A lysine on a loop of the mRNA interferase MazF from Profundicola chukchiensis lay at the centre of this binding site, surrounded by both chains of an antibody Fv. All structures and outcomes described here were computed, and none has been checked by experiment.

Target sequence: MKNLFYINNLDWWVLLLPHPKIASRFDYEVYKTKTSCFPLLKGIKTENQPIRVQQISVGITKKQVQLLDIELNKLIKDLLA

Starting antibody: VH: EVQLVESGGGLVQPGRSLRLSCTTSGFTFSNYAISWFRQAPGKGLEWVGFIRQTLSGGTAEYAAFVKGRFTISRDDSRSIAYLQMTSLKPEDTAVYYCSRPFTSDDGVHYWGQGTLVTVSS VL: DILMTQTPLSLSVTPGQPASISCKSSQSLTDDFGDSFLYWYLQKPGQSPQLLIYEASKRASGVPERFSGSGSGTDFTLKIRRVEAEDVGVYYCMQVSDKLDTFGQGTKVEIK

The predicted pose of the binder on its target:
């Protein structure tokens, strides 16, 4: 899928959906496997702003969220290049 | 530098069709939605519609006044968006603008210079 | 459908004096994170619109500090602390969504 991305250092799959009017703003959904129907996290990431979490599964650590924030920013920067 | 340039405007009789082009450069076109706005002479700004990024399926949305008369499309290989207008009415007379959406990183909303469409007998 | 109402529709200002423009929406423009999807544009005579304020209160790149935006929910305000001759034109508020956008009617600002 063009909007599904793999994040190596987390071993997670991320679905990104851009806002059509605010190009730097994305909805995200994080999955453990490519075929899972239950997200580990959901929220909003805007380029160069702290990640926002709407939904988070039990067992996800603060460090994993910090790493996701960094990796989503890199992905969005590449998509907007 | 980011640029959007509208073309294809002109004088057209009511009931006829016209296609406007939005030629872009300076950014990765396929990664951005493109919006169309218009402004009738002496009147305010009006949103016409937009077409989503290819990542989001490349689908379009339209203002209610369009009522199926206009079609927005995109050609990512040429970095061009189109506004196909049919069944034109005198009230469609306006300067038509295309724009690229705002990014919070650069704080700029890019607009073209506009192209005038005059619908008159 | 979201209705956007600007007041006043016309404003005549002595240079150096403040100006204030109100924009009211028929529905809240503020999300659960506190972000307001309300934008202010200036269209100077003979020019394309330029963005002044994004997300209700944030100045766009290159916009002078005399411009400020405030408000949330359904009530928003653009203020010009000291109007200058270059500030003449028509000011628009606009709501932004993932489906449709809506402009206010515009406020024409002239130098008295």
């Amino acid at each position: 899928m063009k909007n599904l991305f793999y994040i190596n250092n987390l071993d997670w799959w991320v679905l990104l959906l851009p806002h059509p009017k605010i190009a730097s703003r994305f909805d995200y959904e994080v999955y453990k496997t490519k075929t899972s129907c239950f997200p580990l996290l959901k929220g909003i990431k805007t380029e160069n702003q702290p990640i926002r979490v709407q939904q988070i599964s039990v067992g996800i650590t603060k460090k994993q969220v910090q790493l996701l924030d960094i990796e989503l920013n890199k992905l969005i920067k590449d998509l907007l290049a | 530098e980011v640029q959007l340039v509208e073309s294809g405007g002109g004088l057209v009789q009511p009931g006829r069709s016209l296609r406007l082009s939005c030629t872009t450069s300076g950014f990765t076109f396929s990664n951005y939605a493109i919006s169309w706005f218009r402004q009738a002479p002496g009147k305010g700004l009006e949103w016409v519609g937009f077409i989503r990024q290819t990542l989001s399926g490349g689908t379009a949305e339209y203002a209610a006044f369009v009522k199926g008369r206009f079609t927005i499309s995109r050609d990512d290989s040429r970095s061009i968006a189109y506004l196909q207008m049919t069944s034109l009415k005198p009230e469609d007379t306006a300067v038509y603008y295309c724009s690229r959406p705002f990014t919070s990183d650069d704080g700029v909303h890019y607009w073209g210079q506009g192209t005038l469409v005059t619908v008159s007998s | 459908d979201i209705l956007m109402t600007q007041t006043p529709l016309s404003l005549s200002v002595t240079p150096g004096q403040p100006a204030s423009i109100s924009c009211k929406s028929s529905q809240s423009l503020t999300d659960d994170f506190g972000d307001s999807f309300l934008y202010w544009y200036l269209q100077k005579p003979g020019q394309s619109p330029q963005l002044l304020i994004y997300e209700a209160s944030k100045r766009a790149s290159g916009v002078p500090e005399r411009f400020s935006g405030s408000g949330s929910g359904t009530d928003f305000t653009l203020k010009i602390r000291r109007v200058e001759a270059e500030d003449v034109g028509v000011y628009y508020c606009m709501q932004v969504s993932d489906k449709l956008d809506t402009f206010g009617q515009g406020t024409k600002v002239e130098i008295k």

Antibody residues carry H: for the heavy chain or L: for the light chain, and target residues have no prefix. Numbering runs sequentially along each chain.

That lysine, Lys21, formed a salt bridge with L:Asp101. Nearby, light-chain aspartates faced Arg25 and Arg52, while CDR-H1 reached the target's C-terminus. Each variant was compared with the working design, the best found up to that point.

## Variant 1: CDR-H2 and CDR-L1

H:Q53R/L:D35N changed a glutamine resting on Pro18 and an aspartate paired with Arg25 and Arg52. The variant ranked far lower, and no reliable pose emerged. Neutralizing the aspartate while adding an arginine probably suited this basic site poorly, although the two effects could not be separated.

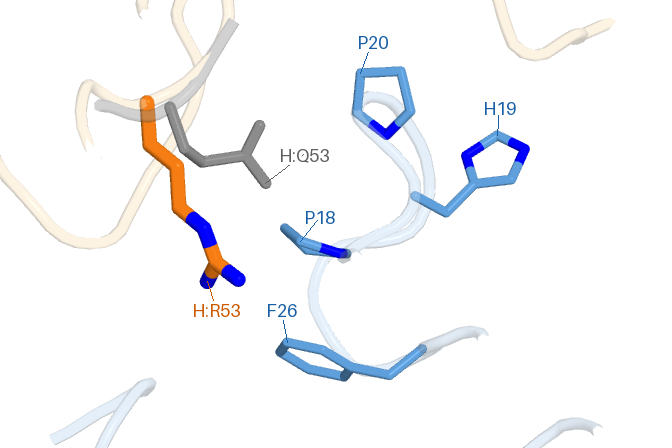
H:Q53R near Pro18, His19 and Pro20, with the old side chain in gray, the new one in orange and target residues in blue. In every panel, a dashed line is a polar contact in that particular model; only those that persist from model to model count as bonds in the text.

## Variant 2: an aspartate in CDR-H3

H:D105L removed a carboxylate that hydrogen-bonded to Asn48 but sat near the like-charged Glu47. Predicted binding was reduced, and the pose became uncertain. Any relief from repulsion may have been outweighed by placing a nonpolar side chain among polar neighbours.

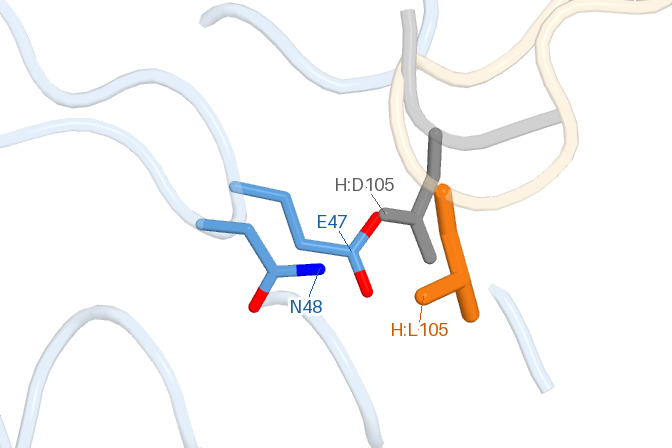
H:D105L beside Glu47 and Asn48.

## Variant 3: two light-chain loops

L:F33Y/L:D101S altered the ring lying against Ile44, Arg52 and Gln54, along with the salt-bridge partner of Lys21. Predicted affinity decreased sharply, leaving no dependable pose. Serine cannot balance a lysine's charge, which offers one explanation, but the added tyrosine hydroxyl may also have mattered.

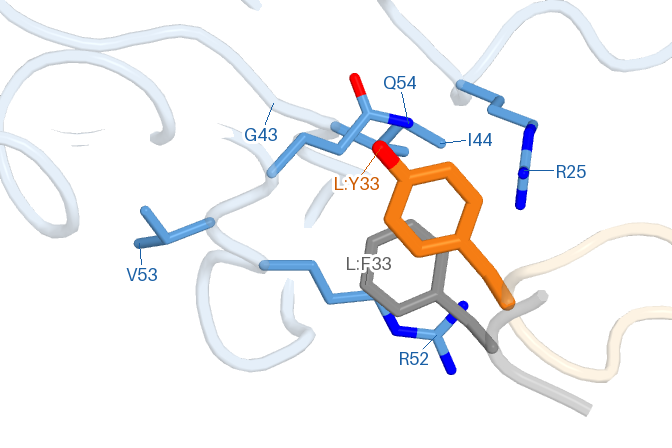
L:F33Y among Ile44, Arg52 and Gln54.

## Variant 4: CDR-H3 and CDR-L3

In H:P101D/L:L100R, charges replaced a proline nestled against Pro20, Lys21 and Ala23 and a leucine that grazed Lys21. The pair was predicted to destabilize the complex severely, and the antibody could not be placed reliably. Aspartate may have been costly to bury, and arginine may have repelled the lysine.

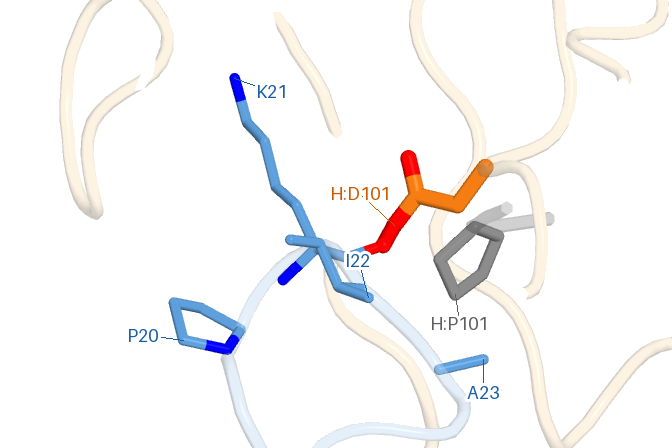
H:P101D next to target residues Pro20 through Ala23.

## Variant 5: a leucine and a tyrosine

H:L55V/L:Y39D shortened a leucine touching Lys2, Asn3 and Pro18 and replaced a tyrosine that contacted Ile22. This variant ranked much lower and gave no trustworthy pose. Exchanging an aromatic ring for a charge beside the nonpolar Ile22 was a plausible cause, though it was not isolated.

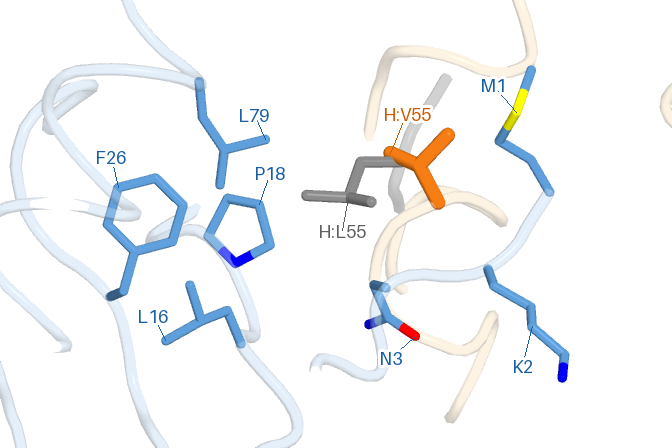
H:L55V near Lys2, Asn3 and Pro18.

## Variant 6: a serine in CDR-H3

H:S104H enlarged a serine that hydrogen-bonded to Ser24 through both backbone and side chain. Predicted affinity increased, and the variant became the working design.

Histidine preserved those bonds and added packing against Ser24 and Thr46, although H:Asp105 lost its bond to Asn48. The imidazole probably helped by covering more surface while still offering a polar partner to Ser24.

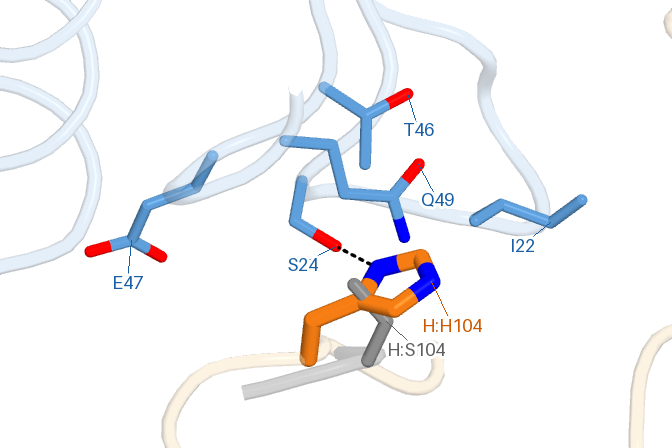
H:S104H beside Ser24 and Thr46.

## Variant 7: the CDR-H3 proline

H:P101G removed the ring that now rested on Lys21 and Ala23. The variant ranked lower.

Glycine only brushed Lys21. H:Phe102 gained a backbone hydrogen bond with Lys21 and H:Arg52 reached Pro20, but H:Asn31 lost its packing on Leu79 and H:Tyr32 let go of Leu80. In this setting, gains at the central loop apparently came at the expense of the C-terminal contacts.

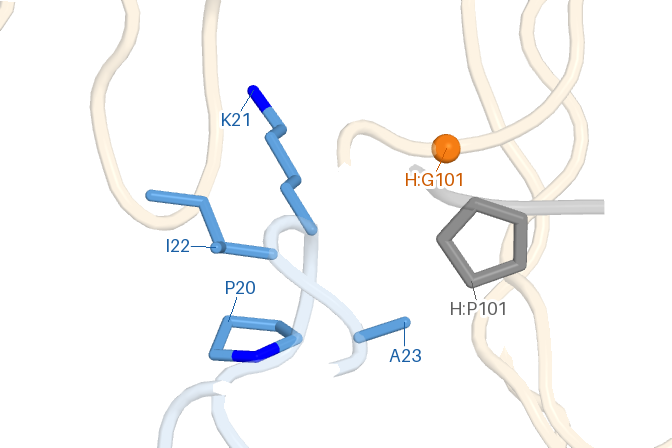
H:P101G alongside Pro20, Lys21 and Ala23.

## Variant 8: a pair in CDR-L1

L:D35N/L:F37V neutralized the partner of Arg25 and Arg52 and shrank the phenylalanine contacting Ile22 and Arg25. Predicted binding was greatly reduced, with no convincing pose. Arg25 stood to lose both a countercharge and an aromatic neighbour. This second setback involving L:D35N suggested, without proving, that the charge mattered.

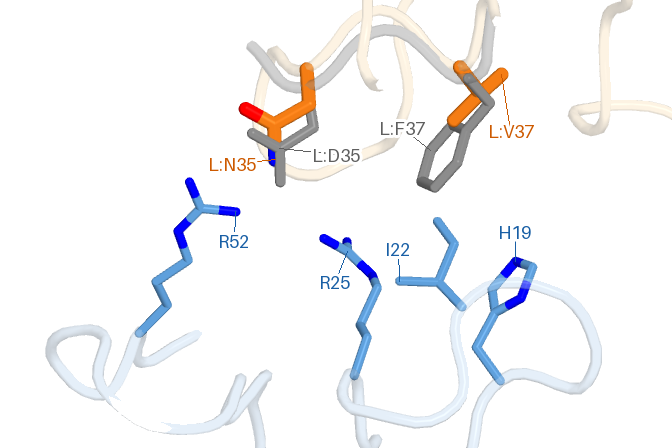
L:D35N/L:F37V facing Ile22, Arg25 and Arg52.

## Variant 9: two heavy-chain loops

H:L55P/H:P101G replaced the leucine on Lys2, Asn3 and Pro18 and again removed the proline on Lys21 and Ala23. The combination was predicted to stabilize the complex, and both mutations were carried forward.

Neither new residue did more than skim the target. Instead, H:Gln53 gained a hydrogen bond to the His19 backbone, H:Phe102 bonded backbone to backbone with Lys21, and H:Thr103 settled against Ser24. The C-terminal contacts survived this time. Since glycine alone had ranked lower, H:Pro55 made the difference in that background, perhaps by reshaping CDR-H2 so that the more flexible CDR-H3 could fit closely.

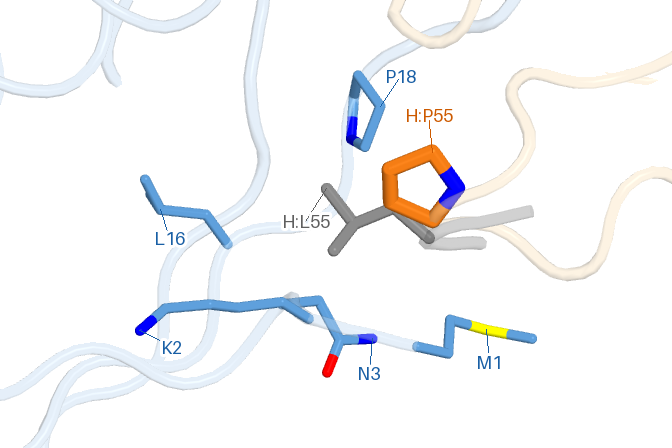
H:L55P near Met1, Lys2, Asn3 and Pro18.

## Variant 10: a lysine in CDR-L3

L:K99Y changed a residue whose backbone hydrogen-bonded to Lys21. The variant ranked far lower, and its pose was unresolved. The contacts did not explain this, since tyrosine offers the same backbone groups; a change in loop shape was one possibility.

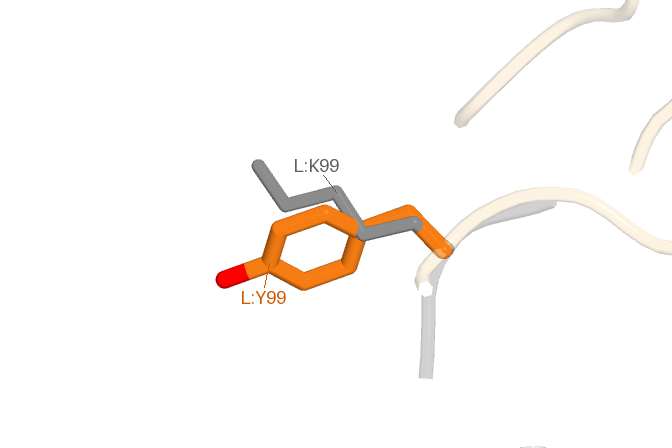
L:K99Y, with no target residue near enough to be shown.

## Variant 11: the CDR-H3 histidine

H:H104Q replaced the ring that bonded to Ser24 and lay against Thr46. Predicted affinity decreased.

Glutamine gave up those contacts and hydrogen-bonded to Gln49 instead. H:Thr103 gained packing on Ala23, while L:Lys99 lost its backbone bond to Lys21. Polarity alone seemed insufficient here: of serine, glutamine and histidine, only histidine both held Ser24 and packed against Thr46.

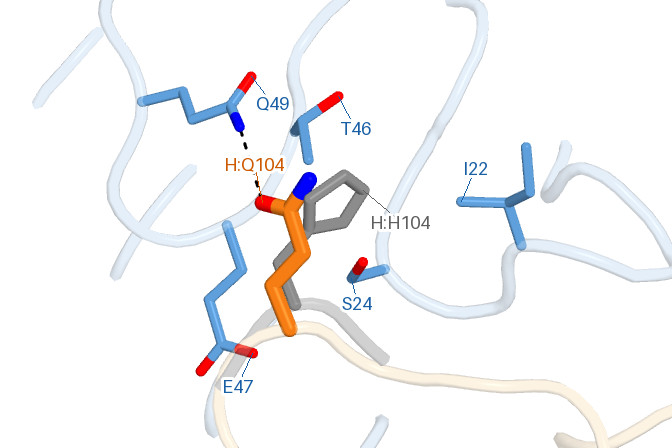
H:H104Q among Ser24, Thr46 and Gln49.

## Variant 12: two heavy-chain aromatics

H:Y32W/H:F50T changed the tyrosine that contacted Ala23 and Leu80 and bonded to the Leu80 backbone, plus the phenylalanine covering Pro20 and Lys21. Predicted binding was much reduced, and no pose was credible. Tryptophan lacks the tyrosine hydroxyl and threonine offers far less nonpolar surface, so either could have been responsible.

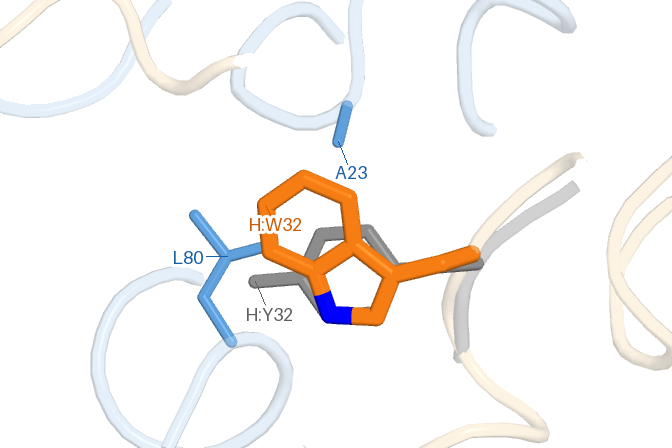
H:Y32W beside Ala23 and Leu80.

## Variant 13: CDR-H1 and CDR-H3

H:Y32H/H:T103L altered the same tyrosine and the threonine resting on Ser24. A large destabilization of the complex was predicted, without a settled pose. Histidine may have been too short to reach Leu80, or leucine too bulky beside Ser24.

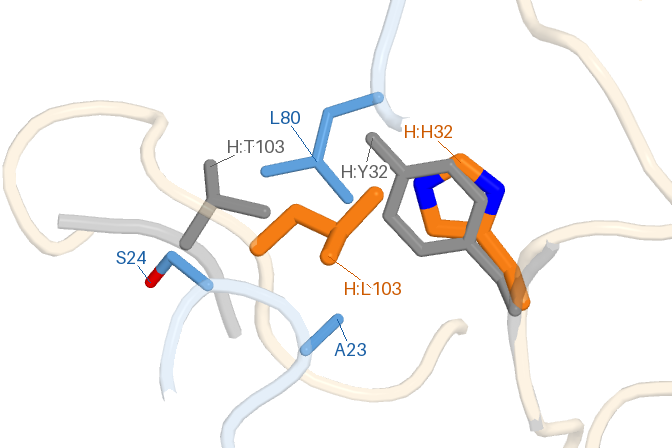
H:Y32H/H:T103L near Ala23, Ser24 and Leu80.

## Variant 14: a serine and a phenylalanine

H:S56A/L:F37W trimmed a serine at the fringe of Pro18 and enlarged the ring against Ile22 and Arg25. The variant ranked far lower, with no reliable placement. Because the serine made so little contact, crowding by tryptophan seemed the likelier cause.

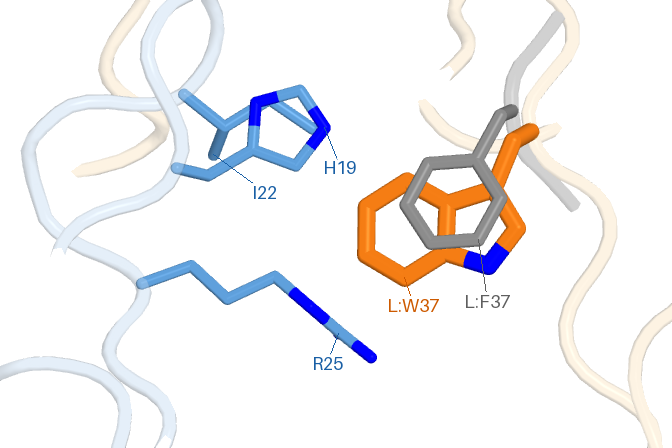
L:F37W next to His19, Ile22 and Arg25.

## Variant 15: a pair in CDR-H2

H:Q53L/H:S56Y replaced the glutamine that touched Pro18 and bonded to the His19 backbone, together with that fringe serine. Predicted affinity decreased steeply, and the pose was in doubt. Leucine's side chain cannot make the hydrogen bond, and tyrosine may have lacked room.

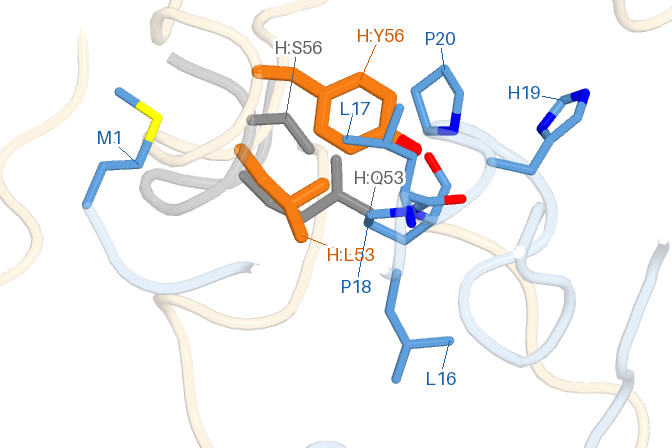
H:Q53L/H:S56Y around Pro18, His19 and Pro20.

## Variant 16: CDR-H1 and CDR-L3

H:Y32V/L:S97N changed the tyrosine spanning Ala23 and Leu80 and a serine whose backbone bonded to Lys21. The result ranked much lower and lacked a dependable pose. Valine has neither tyrosine's reach nor its hydroxyl. Every replacement of H:Tyr32 had fared badly, though always alongside another mutation.

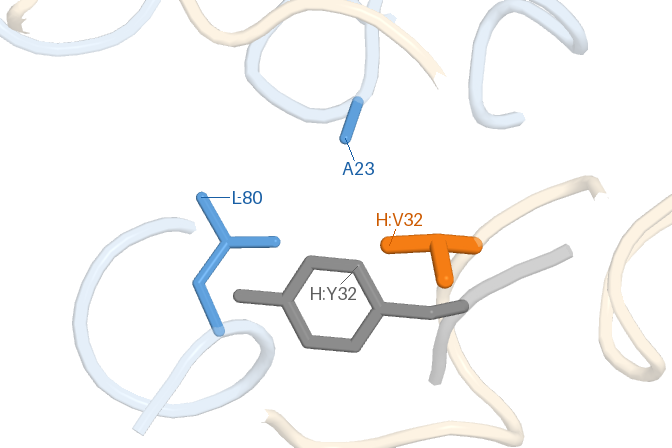
H:Y32V near Ala23 and Leu80.

## Variant 17: CDR-H1 and CDR-L1

H:T28I/L:F33W replaced a threonine hydrogen-bonded to the Ala81 backbone and the phenylalanine lying across Ile44, Arg52, Val53 and Gln54. Predicted binding was improved, and the pair entered the working design.

Isoleucine traded hydrogen bonding for packing against Ala81, while tryptophan contacted the same residues as phenylalanine. A broader ring may have covered those strands better, but neither mutation could be credited alone.

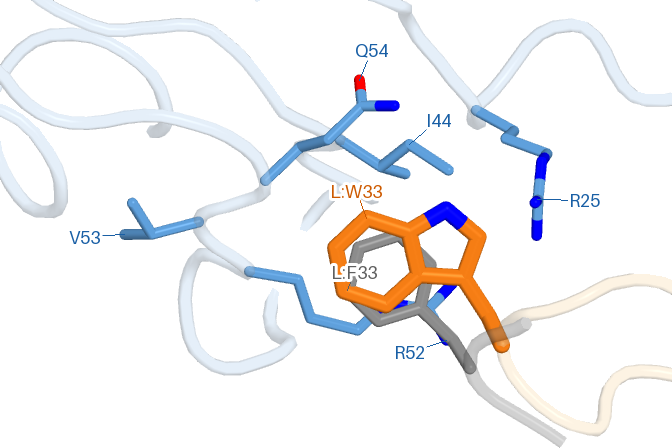
L:F33W against Ile44, Arg52, Val53 and Gln54.

## What the target wants

The best design combined H:T28I/H:L55P/H:P101G/H:S104H/L:F33W. It ranked far higher than the starting antibody, and its interface was modelled with confidence.

Final antibody: VH: EVQLVESGGGLVQPGRSLRLSCTTSGFIFSNYAISWFRQAPGKGLEWVGFIRQTPSGGTAEYAAFVKGRFTISRDDSRSIAYLQMTSLKPEDTAVYYCSRGFTHDDGVHYWGQGTLVTVSS VL: DILMTQTPLSLSVTPGQPASISCKSSQSLTDDWGDSFLYWYLQKPGQSPQLLIYEASKRASGVPERFSGSGSGTDFTLKIRRVEAEDVGVYYCMQVSDKLDTFGQGTKVEIK

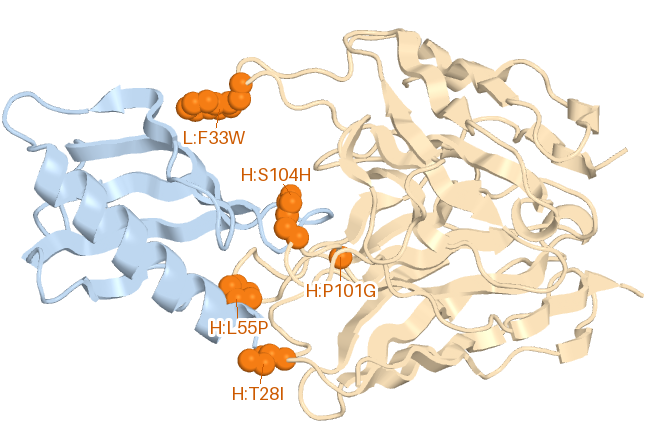
The final complex, with the target in pale blue, the antibody in pale orange and the mutated side chains as orange spheres.

The predictions favor acidic partners for the target's basic residues: L:Asp101 for Lys21, L:Asp31 for Arg25, and L:Asp35 for both Arg25 and Arg52. Around these they favor aromatic packing, with H:Phe50 on Pro20 and Lys21, L:Phe37 and L:Tyr39 on Ile22, and L:Trp33 across the strands. H:Tyr32 on Leu80 and the nonpolar H:Ile28 on Ala81 held the C-terminus.

Along the central loop, the predictions favor close hydrogen bonding, from H:Gln53 to the His19 backbone and from the H:Phe102 backbone to Lys21 and Ala23. H:Gly101 was favored only in company with H:Pro55. Single mutations gave the clearest support, for histidine at H:104, aspartate over leucine at H:105 and lysine over tyrosine at L:99.

The predictions argue against neutralizing the light-chain aspartates, adding charges beside the nonpolar parts of the central loop, replacing H:Tyr32 and resizing L:Phe37. These warnings all came from paired mutations, so each individual position remains less certain.